# Redesigning a minibinder against a Rhipicephalus MATH domain protein

The binder covered a surface of β-strands and neighbouring loops, where aromatic and aliphatic side chains lay among many acidic ones. This surface belonged to the TRAF1-6 MATH domain-containing protein of Rhipicephalus.

Target sequence: MFPGPYRAASKAGVFIGMLAFYDIYAKHELLTKDSDLEYIAVHGTVGGYAIYVDCWLQREDNGEDTVHFSPRLCGGEWDHYLQWPFSKKITVIVTHLTNSEKDIRLPMKEVSGHDYIKKPDSASCNLPVDSEDVKWKDLELNGFIVNKTLYVNIEFE

Starting binder, 86 residues: MDELFERFREELEKMERELAAEAKKEGKPVDLEAARRLTRRFDRALRFGGDDDELDDAIGRFYNIMHRFPRLAKKFFRLRRRLRRR

This is the structural model for those sequences.
């Protein structure tokens, strides 16, 4: 029995939502041929908050490929009913479909300032924040990419 | 203002000028006047001592426009990383 791509909130007040980055090998292949930076952008909803998340694929100067995520709060239809400024911690959980103990928790990096946590303007998004980096080879070799897809769960704690 | 911010301003202006061509190339609509206003906002904030919130707001709104165009989004991401790390 596999845990699958979804994670449940472990306690009251925690919100969680799943996002999928489809066709990630196609983007990684471009990285290894010509370019040191590629990305996939996905949007979703966590706890009623509209978000956009970029998955960045990077070739570092030392030749190692890394991945990180850049979530940002966006204008959503429920914003009038939500808490602002945003007050929860954001963690990207890189999700292992067959073994949840292998999940990788990536907290946000360098979070600060009103322009990240304010109620977004209509039809707009706030500044993105960055997660910690993870090595591409760790994702690929440890079974995080299934059917060309990387799954994450965004946790608001 | 230090050399890093001046280079950032110059690159924003270059990306603004490229935006019309990218929009035509990809067949996507873009509000060019909005991009020009944001570049001017950033330039004024930089030259006249605008606070970090004004600079961050202009950067964020510019990013939202550029993010729709992959080549420009990647250029902007590299610039933003240098600014935040320095």
């Amino acid at each position: 029995m596999f845990p699958g791509p979804y994670r449940a909130a472990s306690k009251a007040g925690v919100f969680i939502g799943m996002l999928a980055f489809y066709d990630i090998y196609a983007k990684h292949e471009l990285l290894t041929k010509d370019s040191d930076l590629e990305y996939i952008a996905v949007h979703g909803t966590v706890g009623g908050y509209a978000i956009y998340v970029d998955c960045w694929l990077q070739r570092e100067d030392n030749g190692e490929d890394t991945v990180h995520f850049s979530p940002r709060l966006c204008g959503g239809e429920w914003d009038h009913y939500l808490q602002w400024p945003f007050s929860k911690k954001i963690t990207v959980i890189v999700t292992h479909l067959t073994n949840s103990e292998k999940d990788i928790r990536l907290p946000m990096k360098e979070v600060s300032g009103h322009d990240y946590i304010k109620k977004p303007d209509s039809a707009s998004c706030n500044l993105p924040v960055d997660s910690e980096d993870v090595k591409w080879k760790d994702l690929e070799l440890n079974g995080f990419i299934v059917n060309k897809t990387l799954y994450v769960n965004i946790e608001f704690e | 203002m230090d050399e890093l911010f001046e280079r950032f301003r110059e690159e924003l202006e270059k990306m603004e000028r490229e935006l019309a061509a990218e929009a035509k190339k990809e067949g996507k609509p873009v509000d060019l006047e909005a991009a020009r206003r944001l570049t001017r906002r950033f330039d004024r904030a930089l030259r006249f001592g605008g606070d970090d919130d004004e600079l961050d707001d202009a950067i964020g709104r510019f990013y939202n426009i550029m993010h729709r165009f992959p080549r420009l989004a990647k250029k902007f991401f590299r610039l933003r990383r240098r600014l935040r790390r320095r």

Two binder helices formed the starting interface. Helix 3 ran from target Asp115 past Leu127 towards Arg72, while helix 4 lay against target Leu37, Tyr39 and Trp56.

All structures and outcomes were computed rather than measured, by modelling and comparing interfaces. Each design was made from the template, meaning the best design so far, and only a predicted improvement replaced it. Changes always refer to binder residues.

## Y63F/R84K

Following Y63F/R84K, the complex showed essentially unchanged predicted binding. On helix 3, Phe63 still rested against target Arg72 and Pro128 but lacked the hydroxyl that had bonded to Asp54. On helix 4, Lys84 formed a salt bridge with target Asp130, which arginine had only grazed. Loss and gain may have cancelled, or both may have been minor. The starting design remained the template.

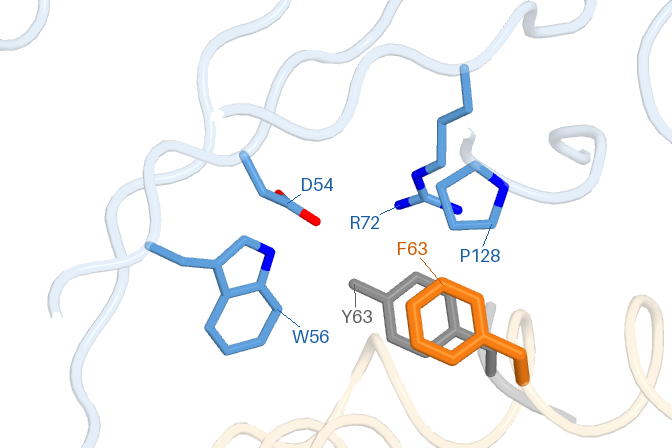
Y63F is shown with the old side chain in gray, the new one in orange, and target Asp54, Trp56, Arg72 and Pro128 in blue. Throughout, dashed lines are the polar contacts of just the one model drawn; the text counts only contacts that most of the models share.

## D57F/H67L

Against the template, D57F/H67L was predicted to give a poorer binder. Both changes removed polar partners from helix 3: Asp57 had paired with target Lys118, and His67 had hydrogen-bonded to target Asp54 and Arg72. The new design could not be placed reliably on the target, so the cause remained uncertain. Neither change was kept.

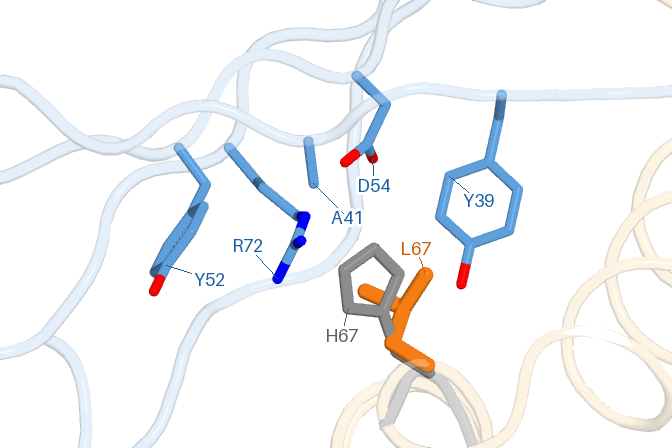
H67L is shown with target Tyr39, Tyr52, Asp54 and Arg72.

## D53H/K74V

D53H/K74V, when placed in the template, left predicted binding about where it was. On helix 3, His53 replaced a close approach of like charges with a hydrogen bond to target Asp115. On helix 4, Val74 still touched target Leu37 and Tyr39 but gave up the salt bridge to Glu38. One electrostatic effect may have offset the other, and the template stood.

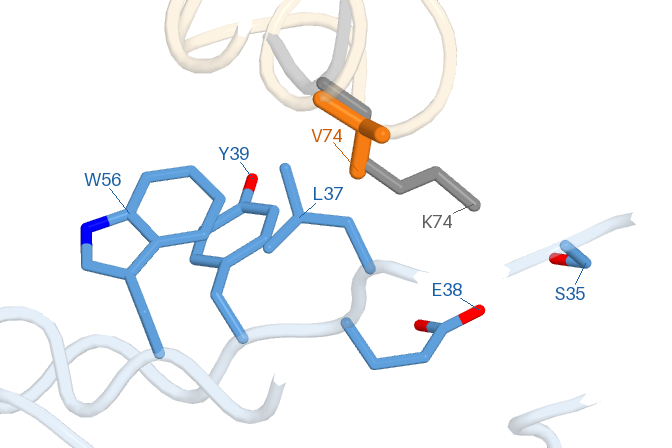
K74V is shown with target Leu37, Glu38 and Tyr39.

## A73V/F77H

Following A73V/F77H, the modelled complex showed improved binding. On helix 4, Val73 offered target Tyr39 more nonpolar surface than alanine had. His77 preserved ring packing against target Leu37 and Trp56 while adding a hydrogen bond to His68, and binder Arg81 gained a salt bridge to target Asp130. Either change could have supplied the benefit, and both entered the template.

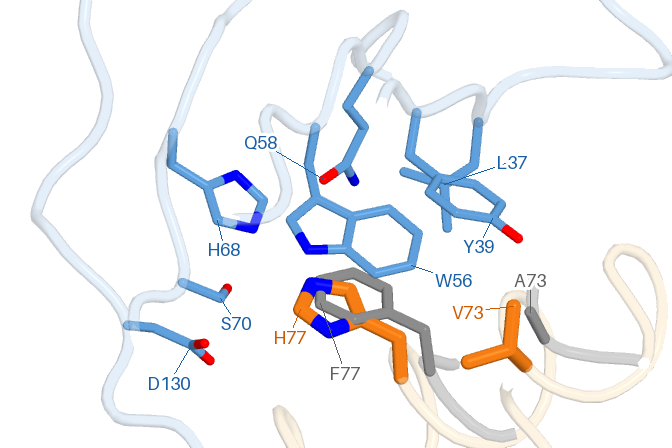
F77H and A73V are shown with target Leu37, Tyr39, Trp56 and His68.

## V30A/G60M

V30A/G60M was predicted to leave the binder poorer than the template. Binder Val30 lay in a loop without lasting target contact, and Gly60 on helix 3 only brushed target Leu127. No dependable bound arrangement emerged, so contacts could not reveal which change was responsible. The pair was discarded.

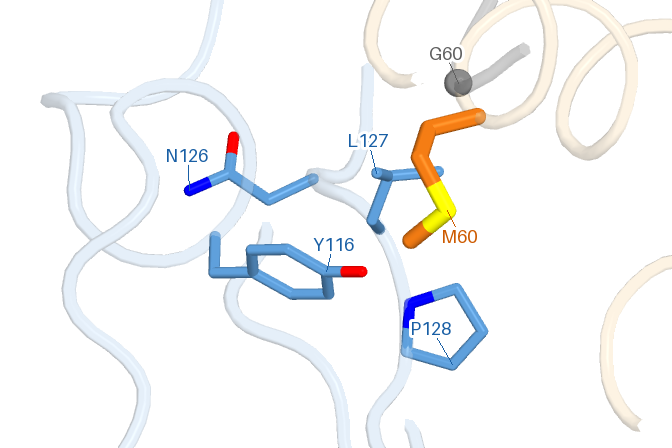
G60M is laid onto the earlier design's pose, beside target Tyr116, Asn126, Leu127 and Pro128.

## D56L/H67M

Placed in the template, D56L/H67M shifted predicted binding favorably. On helix 3, Leu56 lay against target Asp115 and Leu127 as aspartate had, but without bringing a negative charge to an acidic neighbour. Met67 only skimmed the surface, surrendering histidine's hydrogen bonds to target Asp54 and Arg72. Target Arg72 also switched a hydrogen bond from binder Asn64 to Tyr63. Better-matched chemistry at position 56 plausibly outweighed the losses, and both changes were carried forward.

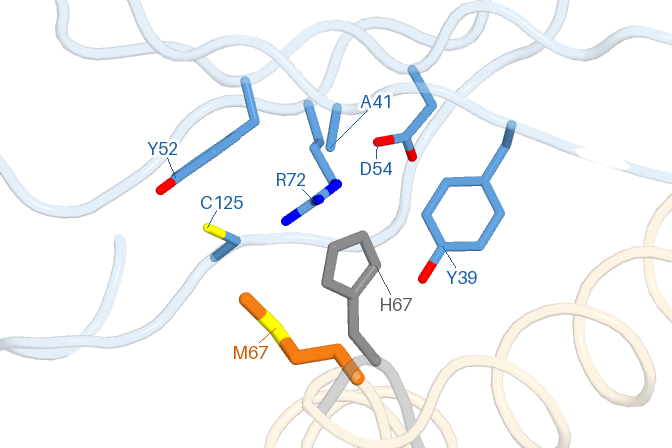
H67M is shown with target Tyr39, Asp54, Arg72 and Cys125.

## R80Y/R81Y

Following R80Y/R81Y, predicted binding was severely impaired. These helix 4 arginines had formed salt bridges with target Asp130 and Asp133, and Arg80 had also bonded to the backbone of target Pro128. The tyrosines retained packing, and Tyr81 hydrogen-bonded to target Asp133, but neutral rings apparently could not replace positive charge beside this acidic loop. Helix 3 lost contacts too, and the design was dropped.

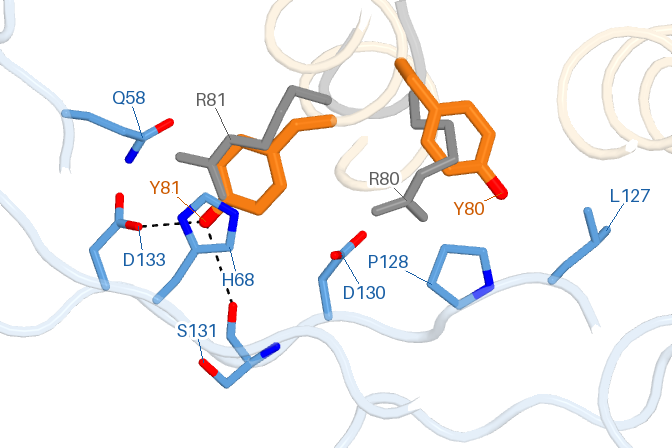
R80Y and R81Y are shown with target His68, Pro128, Asp130 and Asp133.

## K74L/R78N

Against the template, K74L/R78N was predicted to give a far poorer binder. On helix 4, Lys74 and Arg78 had paired with target Glu38 and Asp36 while both leaned on Leu37. The design had no trustworthy placement, but removing both charges probably cost it an anchor on this acidic edge. The template was retained.

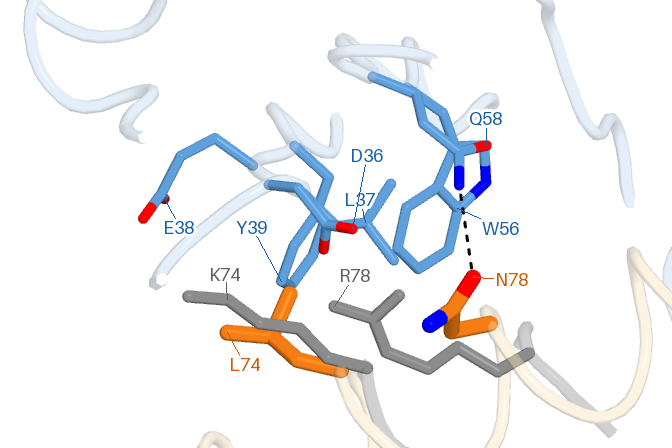
K74L and R78N are shown with target Asp36, Leu37, Glu38 and Tyr39.

## D57K/I59S

D57K/I59S, when introduced into helix 3, shifted predicted binding unfavorably. Asp57 had made a salt bridge with target Lys118 and a backbone hydrogen bond to target Asp115, whereas Lys57 scarcely reached Asp115. Ser59 lost isoleucine's faint contact with target Leu127, and serine may also have made the helix less stable. Neither change was kept.

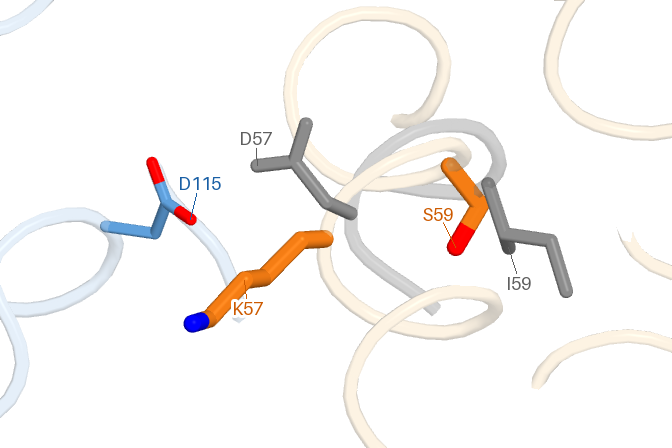
D57K and I59S are shown near target Asp115, with the old binder laid onto the new pose.

## K24R/R61K

Following K24R/R61K, the complex showed improved predicted binding. Position 24 on helix 1 made no persistent target contact with either side chain. On helix 3, Lys61 lost arginine's salt bridge to target Asp121 and remained near the like charge of target Lys118. The contacts did not explain the gain, but the design became the template.

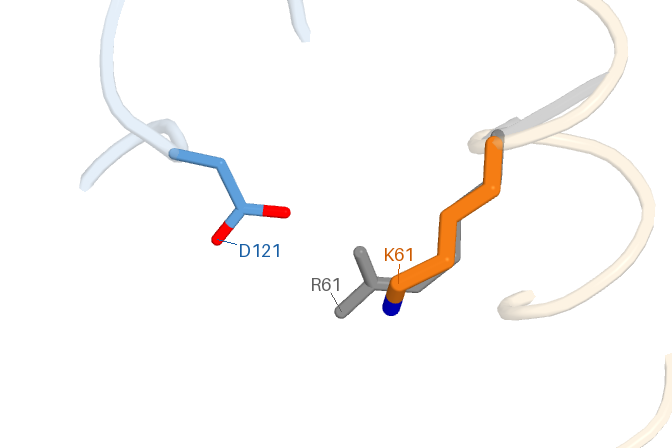
R61K is shown with target Asp121.

## G60M/M66I

Against the template, G60M/M66I was predicted to give a better binder, and both helix 3 changes were adopted. Where glycine had hardly met the surface, Met60 nestled against target Asp115, Lys118, Asn126 and Leu127. Position 66 stayed out of steady contact, making the new packing the likelier cause. G60M had fared differently alongside V30A in an older template, suggesting that its companion change or its surroundings mattered.

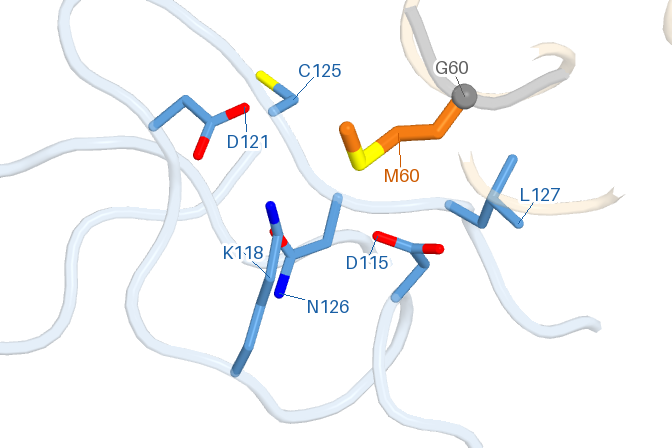
G60M is shown with target Asp115, Lys118, Asn126 and Leu127.

## N64L/R81N

Placed in the template, N64L/R81N moved predicted binding in an unfavorable direction. On helix 3, Leu64 lost asparagine's hydrogen bond to the backbone of target Cys125 and met Asp115 and Leu127 as the binder shifted. On helix 4, Asn81 bonded to target Gln58 instead of bridging to Asp130 and Asp133. The result again suggested a need for positive charge there, although position 64 may have contributed. The pair was set aside.

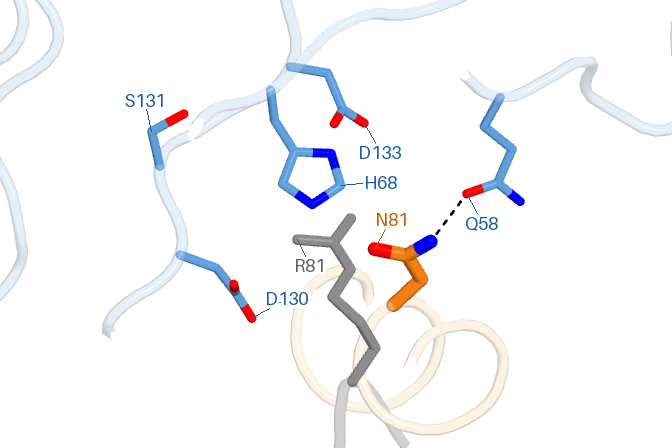
R81N is shown with target Gln58, His68, Asp130 and Asp133.

## L38Y/D57G

Following L38Y/D57G, computed binding was essentially unchanged. Binder position 38 on helix 2 remained outside the interface. Gly57 removed a negative charge near target Asp115 and kept the hydrogen bond to it, which came from the binder's backbone and needed no side chain. Binder Lys61 gained a salt bridge to target Asp121 without evident benefit, and the template stood.

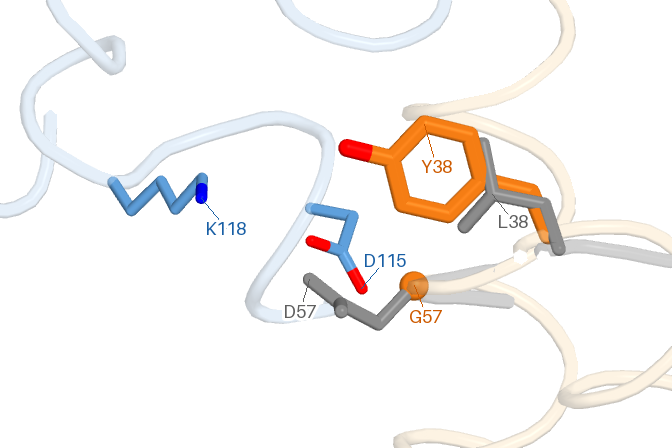
D57G and L38Y are shown with target Asp115 and Lys118.

## P70I/R84L

P70I/R84L was predicted to leave the binder far poorer than the template. On helix 4, Pro70 had rested on target Tyr39, while Arg84 no longer had a steady partner. The design could not be positioned with confidence and was rejected. Because proline restricts the backbone, its replacement may have disturbed the setting of the helix as well as that contact.

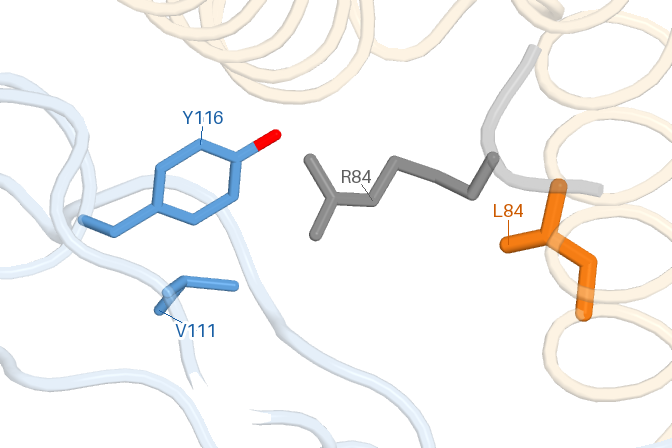
R84L is laid onto the earlier design's pose, beside target Val111 and Tyr116.

## V73I/R84L

V73I/R84L, when placed in the template, left predicted binding about where it was, and was not adopted. Ile73 touched target Tyr39 and Trp56 just as valine had, and Leu84 found no lasting contact. The apparent tolerance of R84L here pointed to P70I as the likely source of the preceding loss.

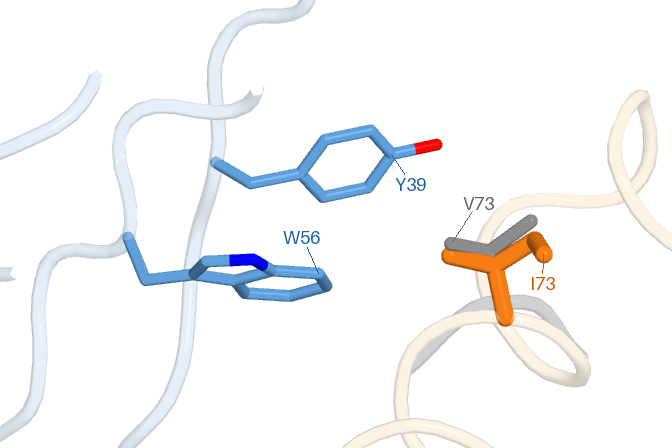
V73I is shown with target Tyr39 and Trp56.

## R7E/D57G

Following R7E/D57G, the modelled complex bound much as before. The charge reversal on helix 1 lay outside the interface, and Gly57 again preserved its backbone hydrogen bond to target Asp115. Both designs carrying D57G thus suggested that the aspartate side chain was dispensable in this template, which was retained.

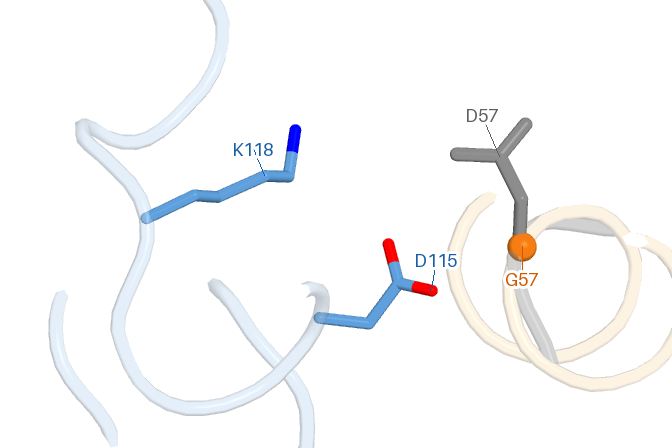
D57G is shown with target Asp115 and Lys118.

## Y63E/F76V

Against the template, Y63E/F76V was predicted to give a comparable binder. Glu63 lost tyrosine's packing and hydrogen bond with target Arg72 and only grazed Trp56, while position 76 on helix 4 stayed out of steady contact. The binder shifted, bringing Met60 onto target Tyr116 and Pro128, and Lys61 into a salt bridge with target Asp115. These contacts may have compensated, but neither change was kept.

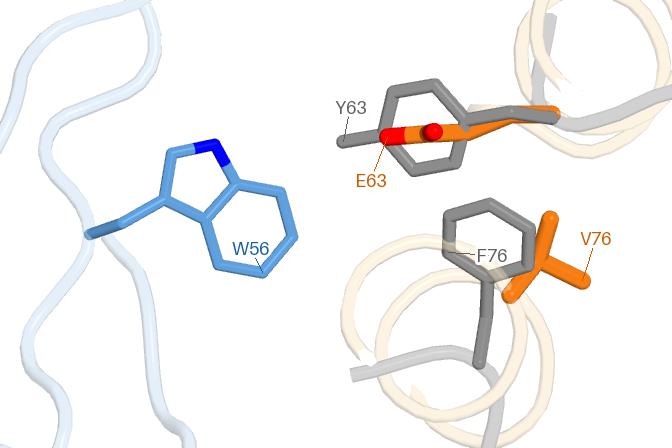
Y63E and F76V are shown with target Trp56, with the old binder laid onto the new pose.

## K24R/D56L/G60M/R61K/M66I/H67M/A73V/F77H

The best design overall was the template established by G60M/M66I, which also carried A73V/F77H, D56L/H67M and K24R/R61K. It was predicted to bind far better than the starting design, and its interface was modelled with confidence.

Final binder: MDELFERFREELEKMERELAAEARKEGKPVDLEAARRLTRRFDRALRFGGDDDELLDAIMKFYNIIMRFPRLVKKFHRLRRRLRRR

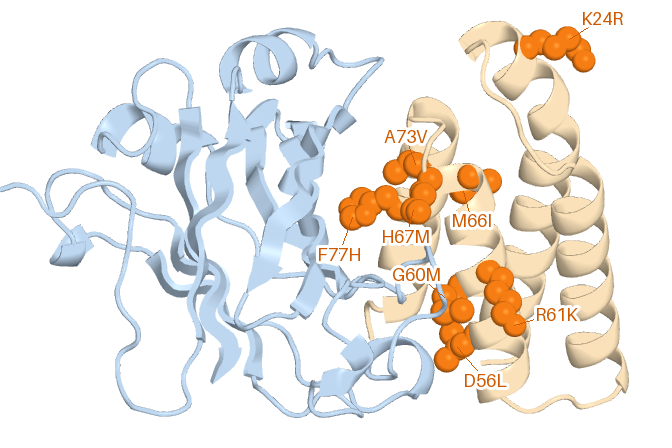
The final complex is shown with the target in pale blue, the binder in pale orange, and side chains that differ from the start as orange spheres.

The predictions favored a helix 4 that met the target's acidic residues with positive charge: Lys74 and Arg78 opposite target Glu38 and Asp36, and Arg80 and Arg81 opposite target Asp130 and Asp133. Over target Leu37, Tyr39 and Trp56, they favored binder Pro70, a branched nonpolar residue at 73, and a ring at 77 able to hydrogen-bond to target His68.

On helix 3, the favored designs placed nonpolar Leu56 and Met60 against target Leu127 and kept Asn64 bonded to the backbone of target Cys125. Binder positions 63 and 84 appeared permissive, and position 57 accepted glycine, although designs with phenylalanine or lysine there fared worse.

Because changes came in pairs, these individual preferences remained inferences. The predictions argued most strongly against replacing Pro70 and against neutralizing either of the binder's basic pairs, Lys74 with Arg78 or Arg80 with Arg81.